# Fitting a helical minibinder to CrcB

The target is the camphor resistance protein CrcB from Hyphomicrobiales, or possibly one domain of it.

Target sequence: MICLTGVRAMAADGLITVRSSYAAKETMERLEAEVKAKGLTVFARVDHTAGAAAVGLRLRPTDLLIFGNAKGGTPLMQAAQTISIDLPLKAMVWQDESGAAWLSYNDPAWLAKRHGLGSDVQPTVDALSGALRALAKAAAGIP

The starting design is an 81-residue minibinder: MSIFEELKRKLGDPDITDEDMKRLYKAAEKELKRRHKAGESGTKASKKLANIAIGLFAYLKFPEPDFRAKLARSMRRLLAQ

Modelled complex:
Amino acid sequence: MICLTGVRAMAADGLITVRSSYAAKETMERLEAEVKAKGLTVFARVDHTAGAAAVGLRLRPTDLLIFGNAKGGTPLMQAAQTISIDLPLKAMVWQDESGAAWLSYNDPAWLAKRHGLGSDVQPTVDALSGALRALAKAAAGIP
Amino acid sequence: MSIFEELKRKLGDPDITDEDMKRLYKAAEKELKRRHKAGESGTKASKKLANIAIGLFAYLKFPEPDFRAKLARSMRRLLAQ
Repeated sequence: MICLTGVRAMAADGLITVRSSYAAKETMERLEAEVKAKGLTVFARVDHTAGAAAVGLRLRPTDLLIFGNAKGGTPLMQAAQTISIDLPLKAMVWQDESGAAWLSYNDPAWLAKRHGLGSDVQPTVDALSGALRALAKAAAGIP
Repeated sequence: MSIFEELKRKLGDPDITDEDMKRLYKAAEKELKRRHKAGESGTKASKKLANIAIGLFAYLKFPEPDFRAKLARSMRRLLAQ
């Protein structure tokens, strides 16, 4: 479990989660804005809460952003085509039962390991990890 | 001097500047374009250079010192292979 300000209660392997200083709606708006400001493409936004409501079910705020560009993803897919199932990158913003908001994303190092990638792509993996961390910090209001 | 020799020398220099890094990035991108036009984009060397170019781009885009240090290390390791 990675210990950060606002430590998450449960960890899934390869999932990085940070506490947001903002409500879930504002956190997602900030994330999307920062992604665009960095010159990345937003491919999709999936509002799972609205999806649940459409079938008569309640889900606390749960929102997913899918984003990236081919420059960052293509070297990984060239090295292991199967990593394409985990790309483009994505991050989710969600509210827990106490009302706290969180931002979660897949650790690119974990994804690389999942698909058998090694040192040949390590600069790309590190670049994606740093980019995700920077985007998450900006969106969540972490200094 | 080859792009790989220049990259090895410059990324090993503890006094390298951001301007040096920008110049390296532009050189790597130019060489990737040349290799693509020459039908060499699928070679091991071209893939290595593409990964280095991504590292250089991220180094310039995200200035956090710990991240930059980690990234420089991974680029140096790849170049040493």

The site runs along the target helix from S119 to L135 and takes in the neighbouring stretch from N69 to Q78, a patch around K38 and L40, and the strand residue L89. The binder meets it mainly with helices 3 and 4. All structures and binding effects here are computed predictions, not measurements. Each trial mutates the template, meaning the best design so far, and is compared with it.

## The C-terminus and helix 3

Trial 1 is Q81V, at the binder's C-terminus, where glutamine hydrogen-bonds to target S119. The design ranks about the same, and the template stays. Valine finds no lasting contact, which suggests that this peripheral hydrogen bond is worth little.

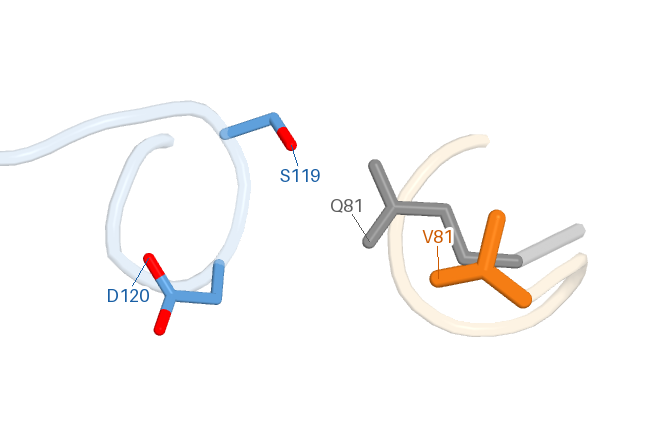
Q81V beside target S119 and D120, with the old side chain gray, the new one orange and target residues blue. Here and below, any dashes link polar atoms that lie close in one sampled model; the text counts only contacts that most of the models share.

Trial 2, I54S, replaces a helix 3 isoleucine that rests against target K71, P75 and T124. The design is predicted to bind more tightly and becomes the template. Serine stays against T124 and hydrogen-bonds to both that residue and the K71 backbone, while binder K47 and K61 reach target Q78 and K38, respectively. A small hydroxyl probably suits these polar groups better than a branched hydrocarbon.

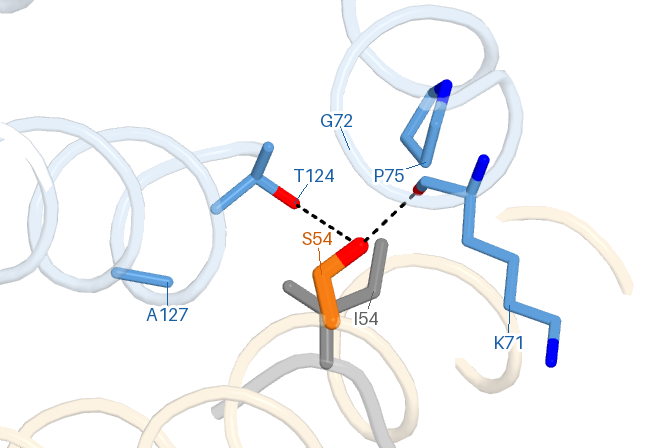
I54S among target K71, G72, P75, T124 and A127.

## Along helices 3 and 4

Trial 3 combines M1V+S41G+F67N+S74A. The loop residues M1 and S41 have little or no target contact. On helix 4, F67 lies against target A127 and G130, while S74 touches target Q122 and P123 and hydrogen-bonds to D126. Computed binding goes down sharply. N67 only grazes target R133, and A74 only grazes P123 and D126. A loosened helix 4 is plausible, though no single mutation can be blamed.

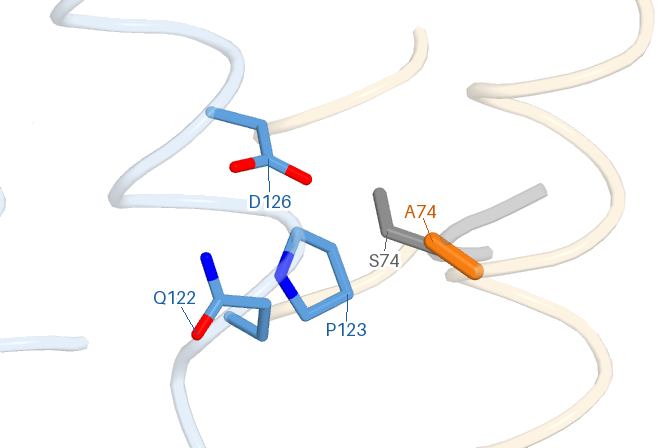
S74A near target Q122, P123 and D126.

Trial 4 is N51L on helix 3, where asparagine touches target V121 and hydrogen-bonds to T124 and the D120 backbone. The design ranks worse. Leucine meets target P75 and V121 but gives up those bonds, and binder S54 loses its bond to the K71 backbone. In this template, the nonpolar contact apparently does not repay the polar losses.

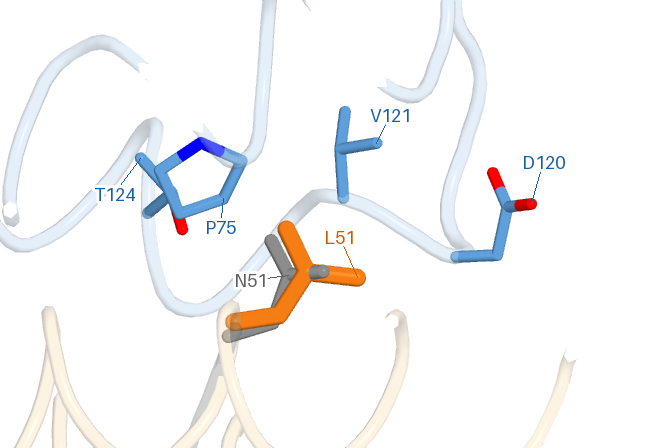
N51L with target P75, D120, V121 and T124.

Trial 5 is Y25R+K47L+N51L+F67M. Binder Y25 hydrogen-bonds to target K71, K47 touches target Q78, and N51 and F67 sit as before. The design is predicted to bind far more weakly. L47 reaches target Q78 and A79, L51 meets P75 and V121, and M67 meets D126, but R25 brings positive charge close to target K71. Repulsion may contribute, along with hydrogen bonds lost by binder S54 and K61.

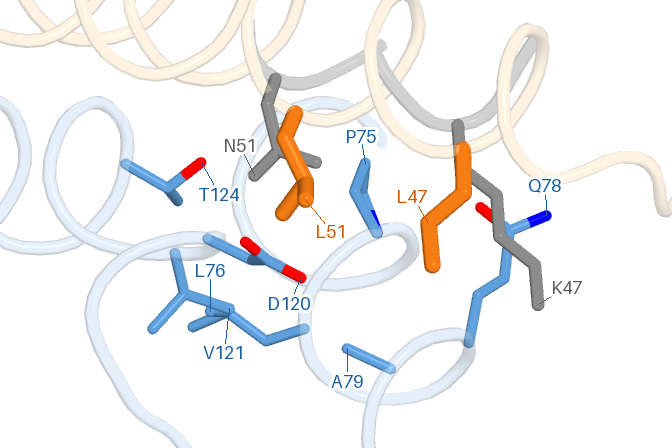
N51L and K47L with target P75, Q78, A79, D120, V121 and T124.

Trial 6 makes K47L+E64Q+L71W+S74F. Binder K47 touches target Q78, E64 has no stable partner, L71 lies against target D126 and A127, and S74 meets Q122, P123 and D126. It ranks far worse. The binder cannot be placed reliably, so its new contacts are unknown. Large aromatics might crowd helix 4 off the target, but that is conjecture.

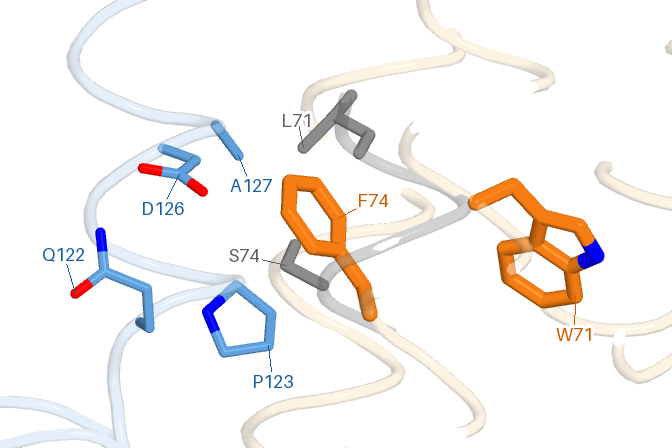
S74F and L71W near target Q122, P123, D126 and A127.

## Helix 2 and target K71

Trial 7, E29K, reverses the charge of a helix 2 glutamate that forms a salt bridge with target K71. Computed binding goes down. The new lysine sits near K71, so attraction has probably turned into repulsion.

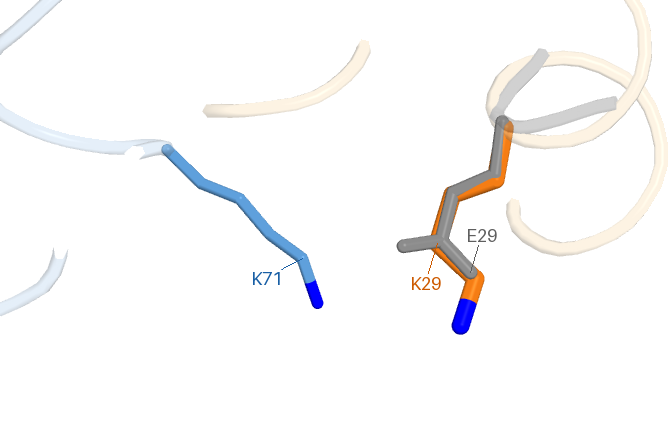
E29K beside target K71.

## Between the target's helices

Trial 8 is N51L+G55A+A58W+F67N. Binder N51 bonds to target D120 and T124, G55 skims P123 and A127, A58 touches A127, and F67 covers A127 and G130. The design is predicted to bind better, and all four mutations join S54 in the template.

W58 reaches among target L40, G72, L89, A127, L128 and A131 and hydrogen-bonds to the G72 backbone. L51 meets target P75, D120 and V121, with a backbone hydrogen bond to T124. A55 rests on target P123, while N67 has no regular partner. Binder S54 shifts its backbone partner from target K71 to G72, and Y25 lets go of K71. Burial of the indole is an attractive explanation, but this trial cannot apportion credit.

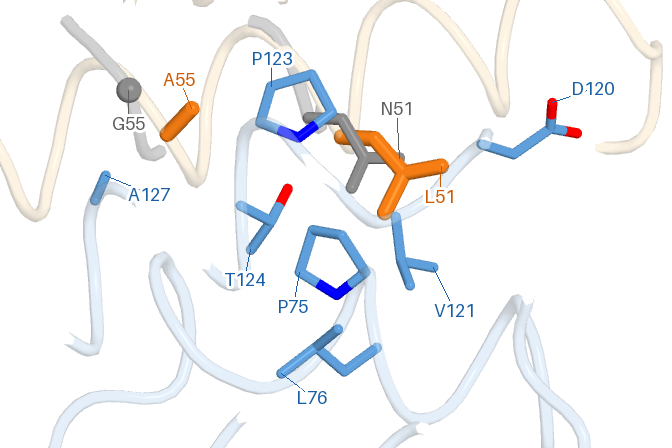
N51L and G55A with target P75, D120, V121, P123, T124 and A127.

## The rim along helix 4

Trial 9 is S74V, at a serine that now touches only target P123. Computed binding is essentially unchanged, and serine stays. Valine adds contact with target Q122, perhaps too peripheral to matter.

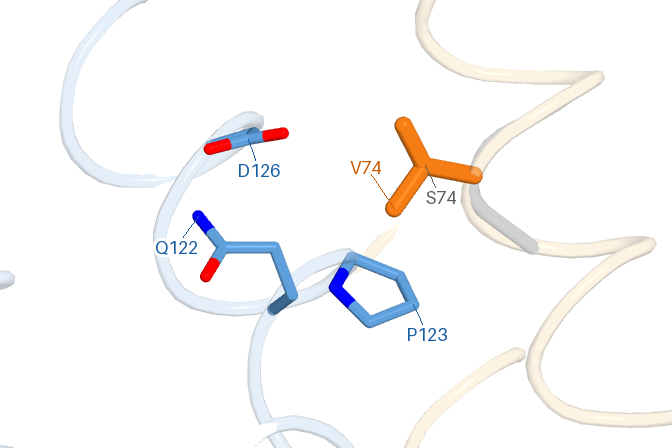
S74V near target Q122, P123 and D126.

Trial 10, L78I, alters a leucine resting against target D120. It ranks level with the template and is not kept. Isoleucine also reaches target P123, but the two isomers seem to serve equally well.

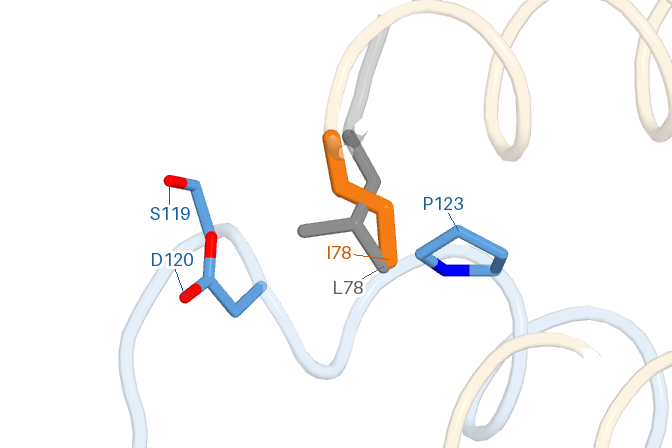
L78I with target S119, D120 and P123.

## The inward face of helix 3

Trial 11, W58M, replaces the tryptophan that spans target L40, G72, L89 and the helix around L128. The design is predicted to bind more weakly. Methionine keeps G72, A127 and L128 but loses L40, L89, A131 and the hydrogen bond. Binder F57 also slips off target L40 and G72. The indole's breadth and its NH donor probably matter here.

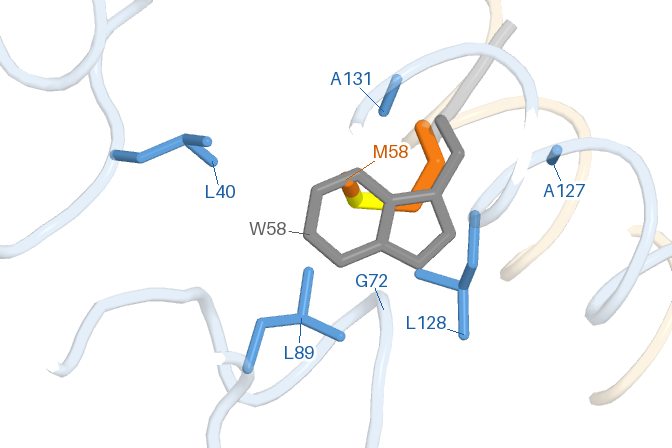
W58M among target L40, G72, L89, A127, L128 and A131.

Trial 12, L51N, restores asparagine where leucine touches target P75, D120 and V121. It ranks worse. Asparagine hydrogen-bonds to T124 and keeps V121, but loses P75 and does not recover its earlier bond to D120. The preference of trial 4 has reversed, perhaps because the other mutations of trial 8 seat helix 3 differently.

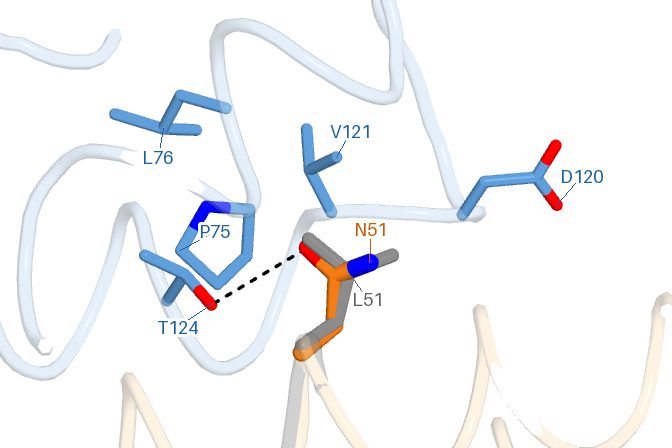
L51N with target P75, L76, D120, V121 and T124.

Trial 13 is A55M, at the alanine facing target P123. Computed binding goes down steeply. Methionine touches target P123, T124 and A127, while binder L51 loses D120. Despite its added contacts, the longer side chain probably wedges the helices apart.

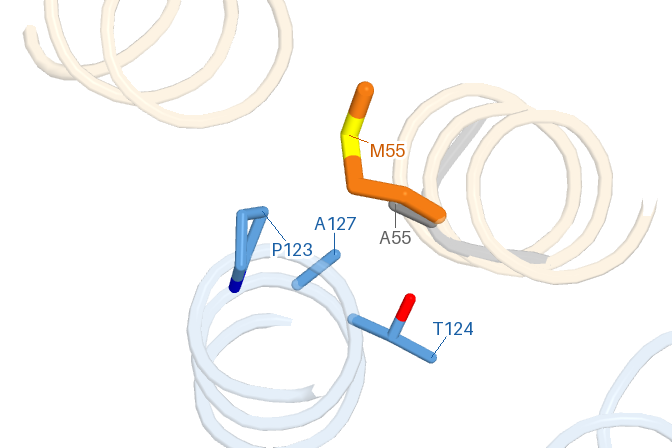
A55M against target P123, T124 and A127.

## Across the binding face

Trial 14, L71I, changes a helix 4 leucine lying against target P123 and A127. The design ranks about the same, so leucine stays. Isoleucine trades P123 for D126, and the salt bridge from binder E64 to target R133 disappears, suggesting some tolerance on this flank.

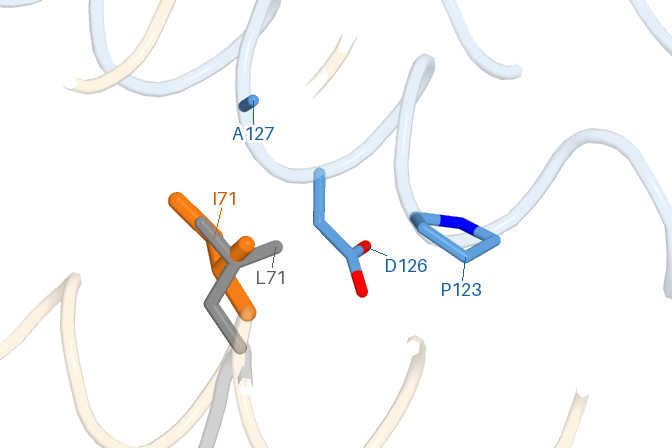
L71I near target P123, D126 and A127.

Trial 15 is F57Y on helix 3, where the ring covers target L40, N69, K71 and G72. It is predicted to bind about as well, and the template stands. Tyrosine keeps those contacts and hydrogen-bonds to N69, which may only repay the cost of taking its hydroxyl out of water.

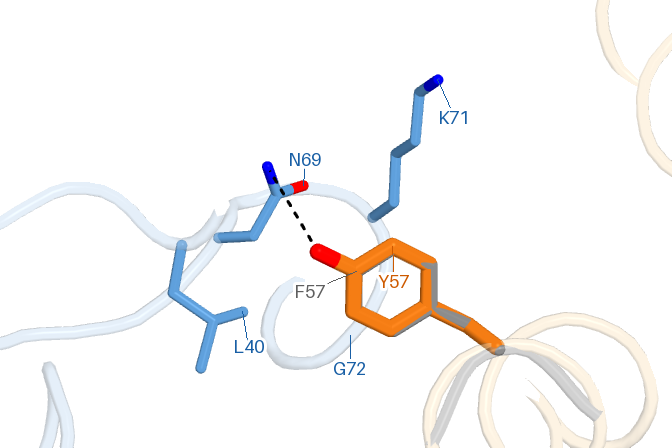
F57Y with target L40, N69, K71 and G72.

Trial 16 combines A55Y+E64D+L78Y+Q81K. Binder A55 touches target P123, E64 pairs with R133, L78 meets D120, and Q81 brushes S119 and D120. The design is predicted to bind far worse. Y55 meets target P123, T124 and A127, D64 loses the salt bridge, and Y78 and K81 gain nothing. Binder L51, W58 and L71 all shed contacts. Crowding at position 55 would echo A55M, though the other mutations may contribute.

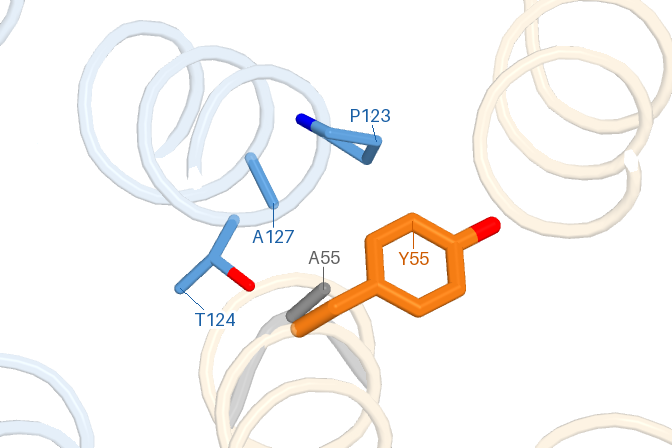
A55Y against target P123, T124 and A127.

## The whole interface

The best design is the template from trial 8, carrying N51L+I54S+G55A+A58W+F67N. It is predicted to bind far more tightly than the start, and its interface is modelled with confidence.

Final sequence: MSIFEELKRKLGDPDITDEDMKRLYKAAEKELKRRHKAGESGTKASKKLALIASALFWYLKFPEPDNRAKLARSMRRLLAQ

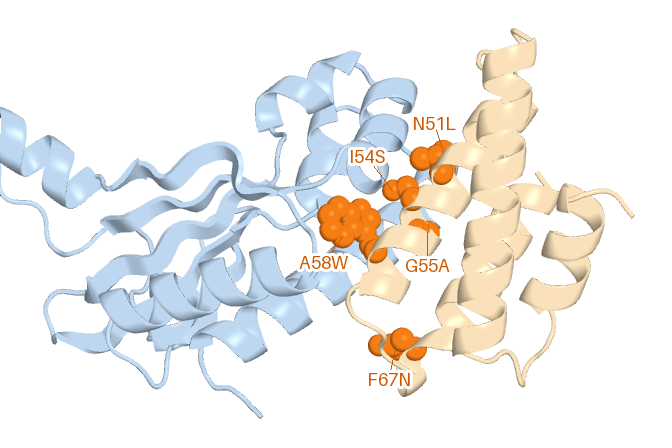
The final complex, with the target pale blue, the binder pale orange and side chains that differ from the start as orange spheres.

The predictions favor an interface carried by binder helix 3. They prefer tryptophan at 58 for the nonpolar pocket by target L89 and L128, a small hydrogen-bonding serine at 54, and a small residue at 55. Position 51 depends on context: leucine is preferred alongside A55, W58 and N67, and asparagine without them. Either phenylalanine or tyrosine serves at 57, while an acidic residue at 29 complements target K71.

Binder positions 71, 74, 78 and 81 tolerate the modest single substitutions tried, without predicted gain. The predictions argue against bulk at 55, positive charge near target K71 and, less certainly, large aromatics together at binder positions 71 and 74.